Swaps in a nanobody against a Bacteriovorax response regulator

The target was a response regulator receiver domain protein from Bacteriovorax sp. BSW11_IV.

Target sequence: MRQGPALMKKIYFIERDRFLREFYEGFGKKYGVECYTDDSGIESTYIIKDMAPDVISLDVKTAIEVGLDEMMNVLNEEVISQIPVVLIQNPDEDLPEVLAKRAKKVLVRPLAIERLIDDLLE

Starting nanobody, numbered sequentially along the chain like the target: QVQLVESGGGLVQAGGSLRLSCAASESTLRIYRMGWFRQAPGPEREFVATINWSSGTTYYRNSVKGRFTISRDNAKNTVYLQMNNMKPEDTAVYYCAAIGYPDGDSDGTETYWGQGTQVTVSS

Folding the sequences together gives this model.
């Protein structure tokens, strides 16, 4: 079934590693989804609110480096709080409780790229 | 130091068109994304449109979709905003923004702002 651009699935990646951001930017053409990236989420809340993505993919290390209080302020903003969050974590990272409680799911690296879109959206 | 130079602002009648441009005067910045924000009277600067520099992928604020088009010329380090079918609510100071990698090994980006150009849409 073919959907117009307004009905296409939208994924917002918060990720400080620029190589990963550039990699995620390529998903749109390859997988038929709208993918946008951000290195912190803080200065781009206008975009997140207007875009209303189907899911926010949040790198756990990024959230810690930004600051958990600042990150939670973004994620719990009135409009953004309605958006599901999926955490992406490295195997040896501790998972802060505030993030775990906000997220619907946690994915642990390494990720199977061909399944990542389904894992984020399910 | 990165400097962004906007041009193309001015007065236009409702229904009219205007084209903004913004050039990065320093060529040493590795641009990741450029975009336009605007600020009407009030405290909040709002997003208008962005374009990823390498891929050309764009995103638009819903209220401008179909009326505004963002584009880039990588060779000139310049971003453009074509604004068609303009409305009084588009009246604002428009700011060019460049998001890029600091020199060296940073994985994080920094945001650079222009000084702004006034756009006024009369009814």
């Amino acid at each position: 079934m073919r959907q117009g651009p307004a009905l296409m699935k939208k994924i917002y990646f918060i990720e400080r590693d620029r190589f990963l951001r550039e990699f995620y930017e390529g998903f749109g053409k390859k997988y038929g989804v709208e993918c946008y990236t951000d290195d912190s989420g803080i200065e781009s809340t206008y975009i997140i609110k207007d875009m209303a993505p189907d899911v926010i993919s949040l790198d756990v290390k990024t959230a810690i480096e930004v600051g958990l209080d600042e990150m939670m302020n973004v994620l719990n903003e009135e409009v953004i709080s309605q958006i599901p969050v999926v955490l992406i974590q490295n195997p040896d990272e501790d998972l802060p409780e505030v993030l775990a409680k906000r997220a619907k799911k946690v994915l642990v690296r390494p990720l199977a790229i061909e399944r990542l879109i389904d894992d984020l959206l399910e | 130091q990165v400097q962004l130079v906007e041009s193309g602002g001015g007065l236009v009648q409702a229904g009219g068109s205007l084209r903004l441009s913004c050039a990065a005067s320093e060529s040493t910045l590795r641009i990741y994304r450029m975009g336009w924000f605007r600020q009407a009277p009030g405290p909040e600067r709002e997003f208008v449109a962005t374009i990823n520099w390498s891929s050309g992928t764009t995103y638009y604020r819903n209220s401008v979709k179909g009326r505004f088009t963002i584009s880039r010329d990588n060779a000139k380090n310049t971003v453009y905003l074509q604004m068609n079918n303009m409305k009084p609510e588009d009246t604002a100071v428009y700011y060019c923004a460049a998001i890029g990698y600091p020199d060296g090994d940073s994985d994080g980006t920094e945001t650079y702002w222009g000084q702004g150009t006034q756009v006024t849409v009369s009814s």

Every structure and outcome here reflects a computed view of the interface, and none was measured in a laboratory.

Trial 1 made the swap p.Arg33Asn in the binder's CDR1. The starting design, our incumbent, could not be placed reliably on the target, so the arginine had no contacts to assign. Introducing the asparagine brought a decline in predicted binding. The variant was no easier to place, and while the loss of a long, positively charged side chain may have mattered, there was no geometry to confirm it.

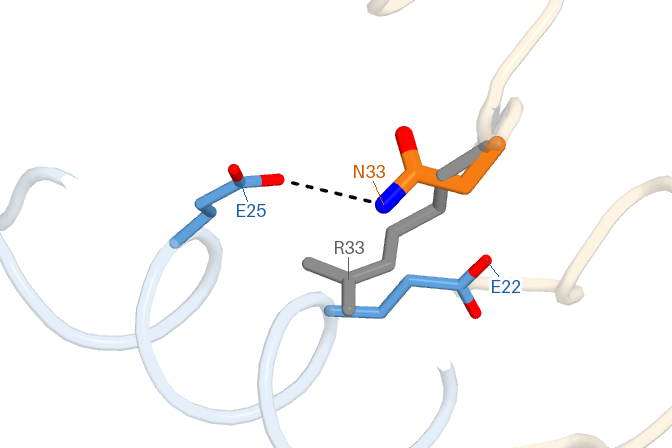
The p.Arg33Asn swap near target Glu22 and Glu25, with the earlier binder overlaid on the new pose; close-ups show the old side chain in gray, the new in orange and target residues in blue. In every panel, a dashed line is a polar contact in that particular model; only those that persist from model to model count as bonds in the text.

Trial 2 combined p.Tyr32Phe and p.Arg33Asn in CDR1 with p.Ser106Asn in CDR3, all at positions without known partners. This binder was predicted to bind more weakly than the incumbent, and its position stayed uncertain. Since p.Arg33Asn had been unfavorable alone, the result said little about removing the tyrosine's hydroxyl or trading the serine for an amide.

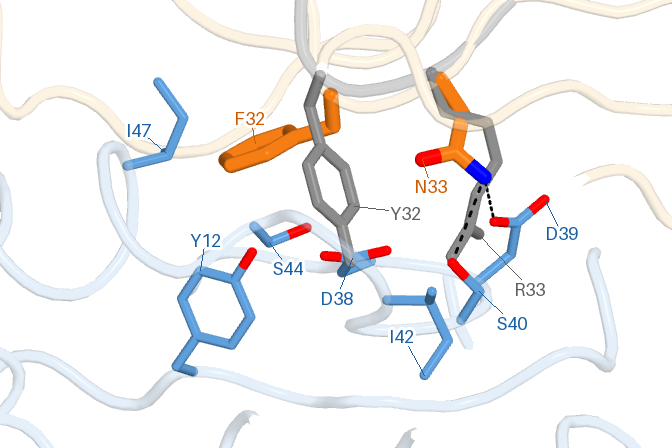
The p.Tyr32Phe and p.Arg33Asn swaps, earlier binder superposed on the new pose, with target Tyr12, Asp38, Asp39, Ser40, Ile42, Ser44 and Ile47.

Trial 3 tested p.Tyr32Glu, exchanging the CDR1 aromatic ring, whose contacts were still unknown, for a flexible acid. The variant bound the target worse in the prediction. It had no trustworthy pose, so no particular interaction could be blamed.

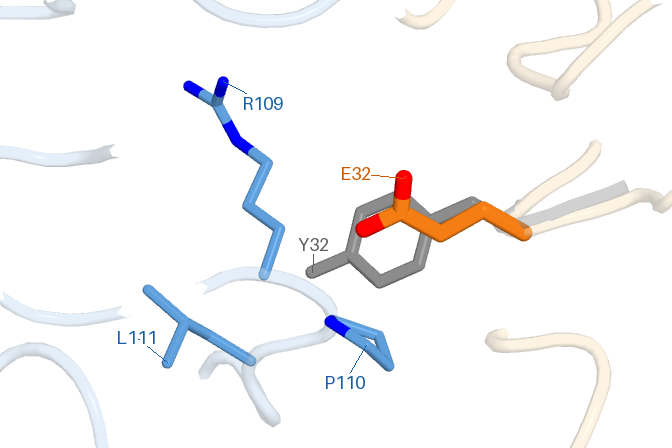
The p.Tyr32Glu swap, earlier binder superposed on the new pose, with target Arg109, Pro110 and Leu111.

Trial 4 put a shorter acid in place of the same tyrosine with p.Tyr32Asp. What came out was a decline in modelled binding, again with an unresolved interface. Together the two acids suggested that negative charge was unwelcome here, although both had also removed the ring.

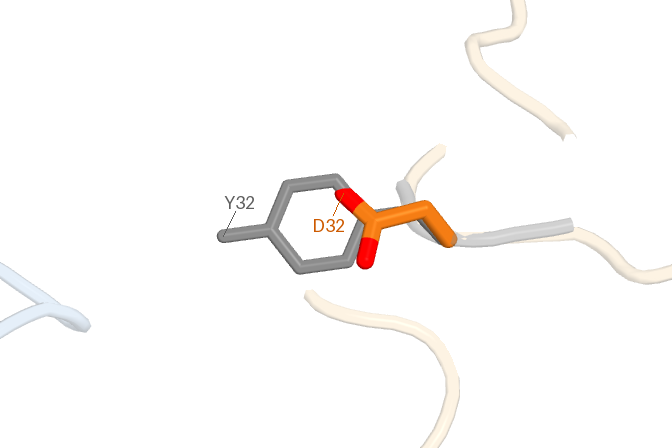
The p.Tyr32Asp swap, earlier binder superposed on the new pose, with no target residue near enough to draw.

Trial 5 moved to CDR2 with p.Tyr59Leu, at a tyrosine whose neighbors on the target were likewise undefined. This binder was computed to bind more weakly than the incumbent and found no dependable orientation. Leucine is hydrophobic but has neither a flat ring nor a hydroxyl, and either loss could have counted.

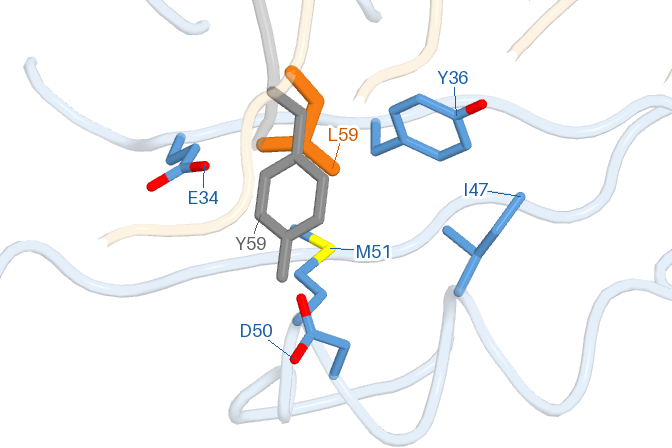
The p.Tyr59Leu swap beside target Glu34, Tyr36, Ile47, Asp50 and Met51.

Trial 6 made p.Asn52Asp, also in CDR2 and also without established contacts. The variant was predicted to bind the target worse, and its placement remained doubtful. Aspartate keeps the shape of asparagine but replaces a hydrogen bond donor with a negative charge, so I suspected the chemistry more than the size.

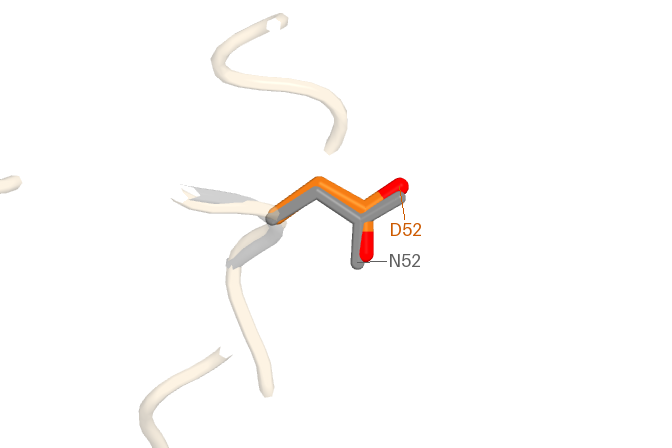
The p.Asn52Asp swap, earlier binder superposed on the new pose, with no target residue within drawing range.

Trial 7 tried p.Thr57Asn in CDR2, where the threonine had no assignable partner. Introducing it gave an improvement in predicted binding, and the variant became the incumbent. There was now an interface to read, with Asn57 hydrogen bonding to target Glu25, including its backbone. An amide reaches farther than a threonine hydroxyl and can donate to more than one oxygen, which may have helped fix CDR2 against this helix. In hindsight, a nearby glutamate also offered a plausible reason why an acid at binder position 52 had fared poorly.

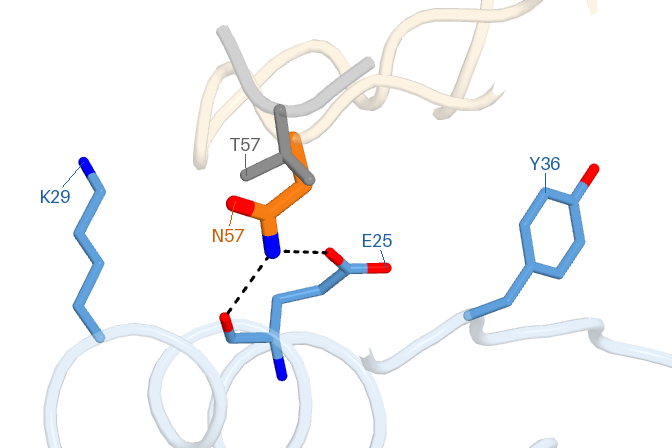
The p.Thr57Asn swap beside target Glu25, Lys29 and Tyr36.

Trial 8 made p.Arg33Ile. In the incumbent, this CDR1 arginine formed a salt bridge with target Glu25, lay against Tyr36 and hydrogen bonded to the backbone of Thr37, thereby linking a target helix to a strand. The new binder was predicted to bind far more weakly than the incumbent, and the defined pose was lost. A short, branched hydrocarbon can supply neither the charge nor the hydrogen bond, which probably explained the size of the drop.

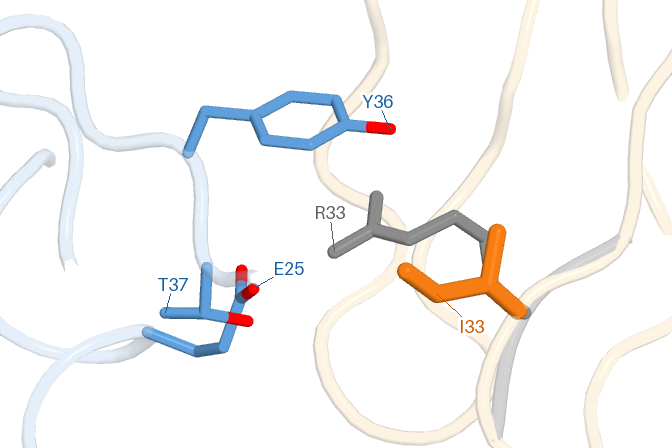
The p.Arg33Ile variant superposed on the earlier design's pose, with target Glu25, Tyr36 and Thr37.

Trial 9 brought together p.Tyr32Ala, p.Arg33Lys and p.Tyr59Trp. Binder Tyr32 had rested on target Arg21 and hydrogen bonded to Arg21, Thr37 and the backbone of Thr37 and Asp38, while Arg33 had its contacts with Glu25, Tyr36 and Thr37. Binder Tyr59 had nestled against target Tyr36, Ile47 and Met51, with hydrogen bonds to Asp50 and the backbone of Asp50 and Met51. The variant bound worse in the model and could not be positioned with confidence. Alanine gave up the ring, lysine kept the charge without the broad guanidinium group, and tryptophan added bulk without a hydroxyl; their effects could not be separated.

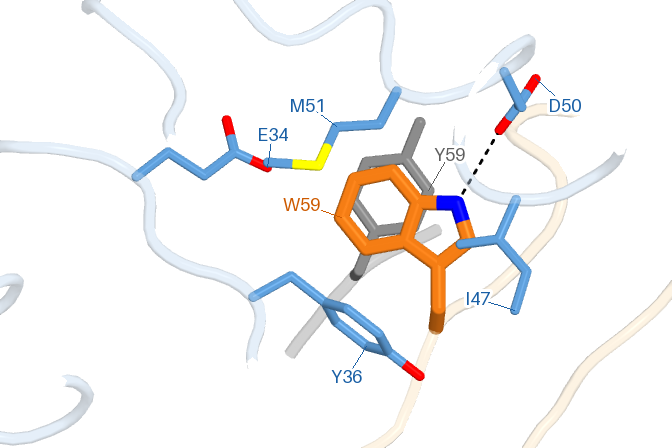
The p.Tyr59Trp swap beside target Glu34, Tyr36, Ile47, Asp50 and Met51.

Trial 10 tested p.Tyr101Glu in CDR3, where the tyrosine leaned on target Arg18 and hydrogen bonded to Arg21. Introducing the glutamate left predicted binding about the same, and the incumbent stayed. An acid might seem a natural partner for those arginines, but the binder shifted and Glu101 made no lasting contact. Binder Arg33 gained a salt bridge with target Asp38 and hydrogen bonds to the backbone of Ile42 and Glu43. Meanwhile binder Tyr32 let go of target Arg21, and binder Arg30 moved away from the like charge of target Arg18. The gains and losses may simply have cancelled.

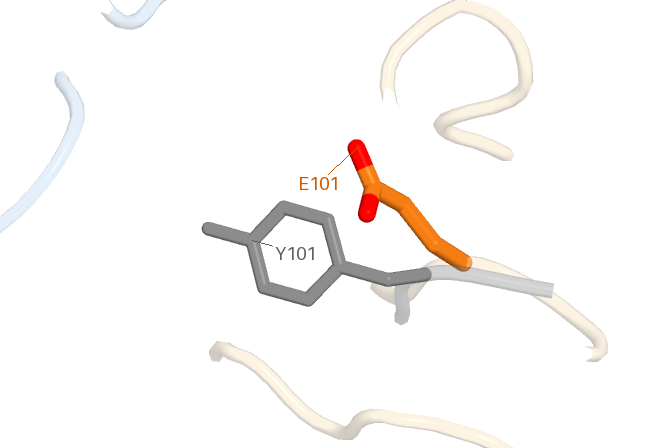
The p.Tyr101Glu swap, earlier binder superposed on the new pose, with no target residue close enough to show.

Trial 11 combined p.Arg33Gln, p.Ser55Thr and p.Tyr101Ala, one in each CDR. Arg33 had engaged target Glu25, Tyr36 and Thr37, Ser55 had sat against Glu25 and hydrogen bonded to it, and Tyr101 had touched Arg18 and Arg21. This binder was expected to bind far more weakly than the incumbent, and no reliable pose emerged. Neutralizing position 33 was my leading suspect, given the isoleucine result, but threonine's extra methyl and the missing ring at 101 could also have contributed.

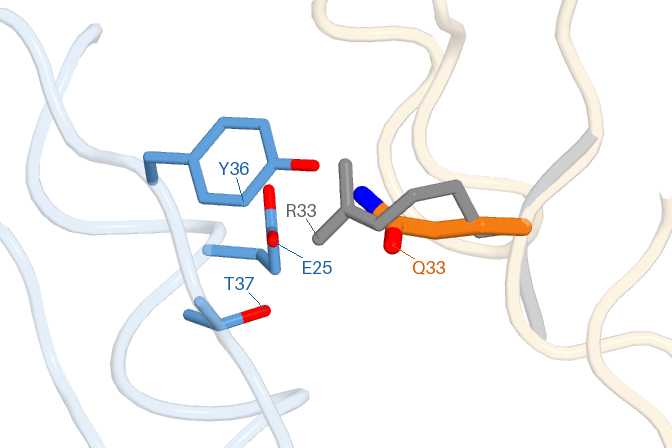
The p.Arg33Gln swap, variant superposed on the earlier design's pose, with target Glu25, Tyr36 and Thr37.

Trial 12 made p.Tyr59Arg, replacing the CDR2 ring that lay among target Tyr36, Ile47 and Met51 and hydrogen bonded to Asp50. The variant was predicted to bind the target worse, with its orientation unsettled. Arginine could in principle pair with Asp50, but much of this patch is hydrophobic. As leucine had also fared poorly, the site appeared to prefer a flat ring with a polar tip over charge or hydrophobicity alone.

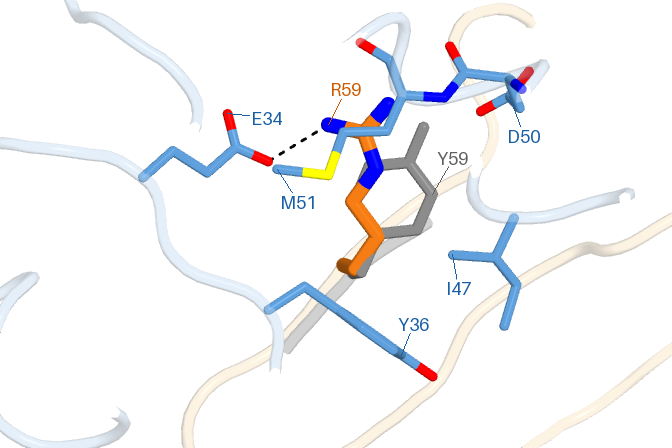
The p.Tyr59Arg swap beside target Glu34, Tyr36, Ile47, Asp50 and Met51.

Trial 13 tried p.Asn57Ser at the CDR2 amide that hydrogen bonded to target Glu25. With the serine came a decline in computed binding, and the interface lost its definition. Both serine and the original threonine carry a hydroxyl close to the main chain, so polarity alone seemed insufficient, and the amide's reach was probably what counted.

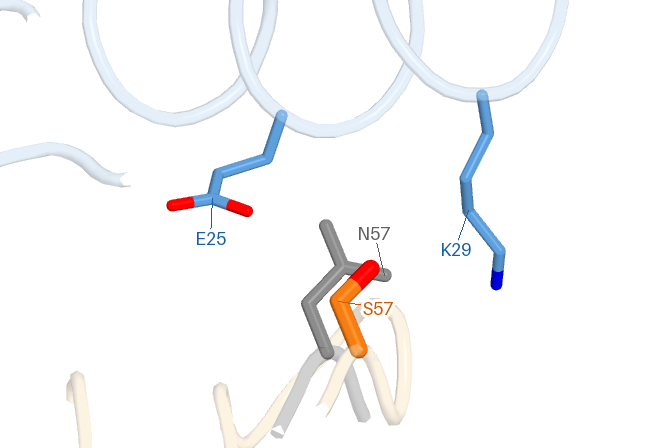
The p.Asn57Ser swap beside target Glu25 and Lys29.

Trial 14 made p.Arg33Tyr, replacing the CDR1 side chain that spanned target Glu25, Tyr36 and Thr37. This binder was modelled as binding far more weakly than the incumbent and had no convincing placement. Tyrosine can pack and donate a hydrogen bond, but it is rigid and neutral, and apparently could not stand in for the salt bridge.

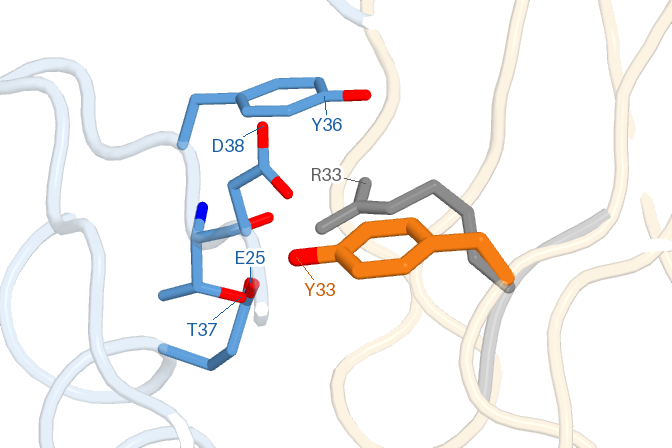
The p.Arg33Tyr variant superposed on the earlier design's pose, with target Glu25, Tyr36, Thr37 and Asp38.

Trial 15 tested p.Arg33Leu against the same set of arginine contacts. The variant bound far worse in the prediction, and its pose was undetermined. Leucine might mimic the arginine's aliphatic stem against target Tyr36, but offers nothing to Glu25 or the Thr37 backbone. The likeliest reading of the swaps at this position was that the charged, hydrogen bonding tip mattered most.

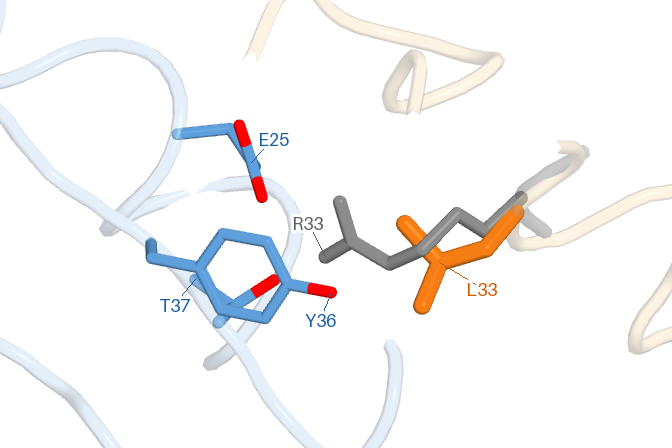
The p.Arg33Leu variant superposed on the earlier design's pose, with target Glu25, Tyr36 and Thr37.

Trial 16 changed CDR3 with p.Ile99Lys, p.Tyr101Glu and p.Thr109His. Ile99 had no persistent contact, Tyr101 touched target Arg18 and Arg21, and Thr109 lay against target Asp39 and hydrogen bonded to it. Introducing the three swaps gave a large improvement in predicted binding, and this design, still carrying Asn57, became the incumbent.

Lys99 formed salt bridges with target Asp38 and Asp39, Glu101 rested on Arg18 and formed a salt bridge with Arg21, and His109 packed against Ser40 and Ile42. Elsewhere, binder Arg33 gained a hydrogen bond to target Tyr36, and the backbone of binder Asp107 gained one to target Arg16, while Asp107 no longer sat close to the like-charged target Asp17. Hydrogen bonds from binder Tyr59 to the target's Asp50 backbone and from the binder's Gly104 backbone to target Arg18 were lost. CDR3 now met acids with a base and bases with an acid, which plausibly drove the gain. Glu101 alone had made little difference, so the benefit apparently required one or both companions, though neither was tested separately.

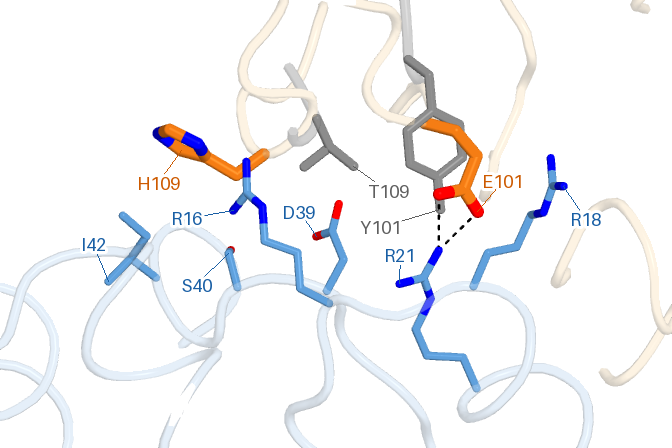
The p.Thr109His and p.Tyr101Glu swaps, earlier binder superposed on the new pose, with target Arg16, Arg18, Arg21, Asp39, Ser40 and Ile42.

Trial 17 made p.Tyr32Asn in CDR1. The tyrosine now lay against target Arg21 and Asp39, hydrogen bonding to Arg21, Thr37 and the backbone of Thr37 and Asp38. This binder was predicted to bind more strongly than the incumbent and replaced it. Asn32 kept only the hydrogen bond to Arg21, so its own contacts did not explain the gain. However, binder Lys99 acquired a hydrogen bond to target Ser40, and binder Pro102 settled against target Asp39. Removing the ring may have made room for CDR3, without putting a negative charge near Asp38 and Asp39 as the earlier acids would have. Those had been tested on the starting sequence, so the comparison was loose.

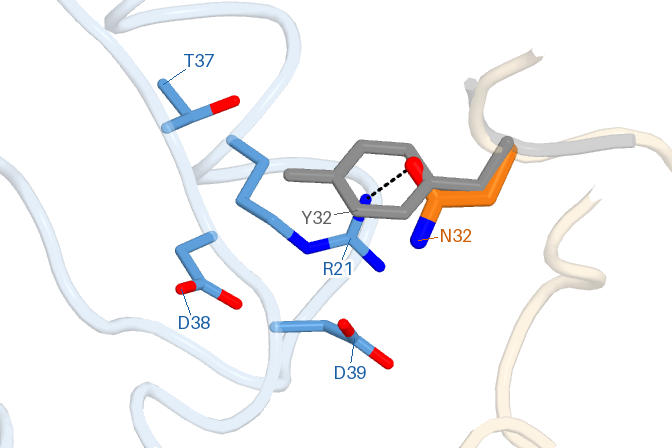
The p.Tyr32Asn swap beside target Arg21, Thr37, Asp38 and Asp39.

That design was the best of the run, carrying p.Tyr32Asn, p.Thr57Asn, p.Ile99Lys, p.Tyr101Glu and p.Thr109His. It was predicted to bind far better than the start, although confidence in its interface was only moderate.

Final sequence: QVQLVESGGGLVQAGGSLRLSCAASESTLRINRMGWFRQAPGPEREFVATINWSSGNTYYRNSVKGRFTISRDNAKNTVYLQMNNMKPEDTAVYYCAAKGEPDGDSDGHETYWGQGTQVTVSS

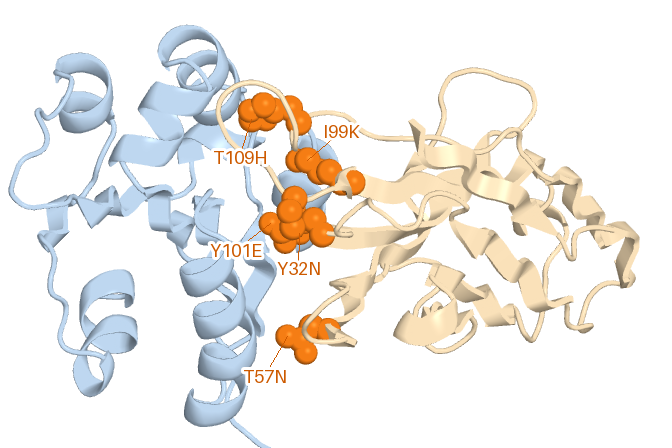
The whole final complex, with the target in pale blue, the binder in pale orange and the side chains that differ from the start as orange spheres.

What the predictions favored, above all, was a binder that surrounded target Glu25 with a positive charge and hydrogen bond donors. That meant arginine at binder position 33, also reaching target Tyr36 and Thr37, and asparagine at 57, supported by Asn52 and Ser55. Tyrosine at 59 suited the patch of target Tyr36, Ile47, Asp50 and Met51. Binder framework residues Phe37 and Phe47 covered target Tyr46, and binder Thr111 hydrogen bonded to target Glu43, though these were never varied.

In CDR3, the predictions favored lysine at 99 facing target Asp39 and glutamate at 101 facing target Arg21, as a set with His109, which kept no steady contact in the final model. With those in place, a small neutral amide was preferred to tyrosine at 32. They argued against neutral replacements for Arg33, acids at 32 or 52, short hydroxyl side chains at 57, and leucine or arginine at 59.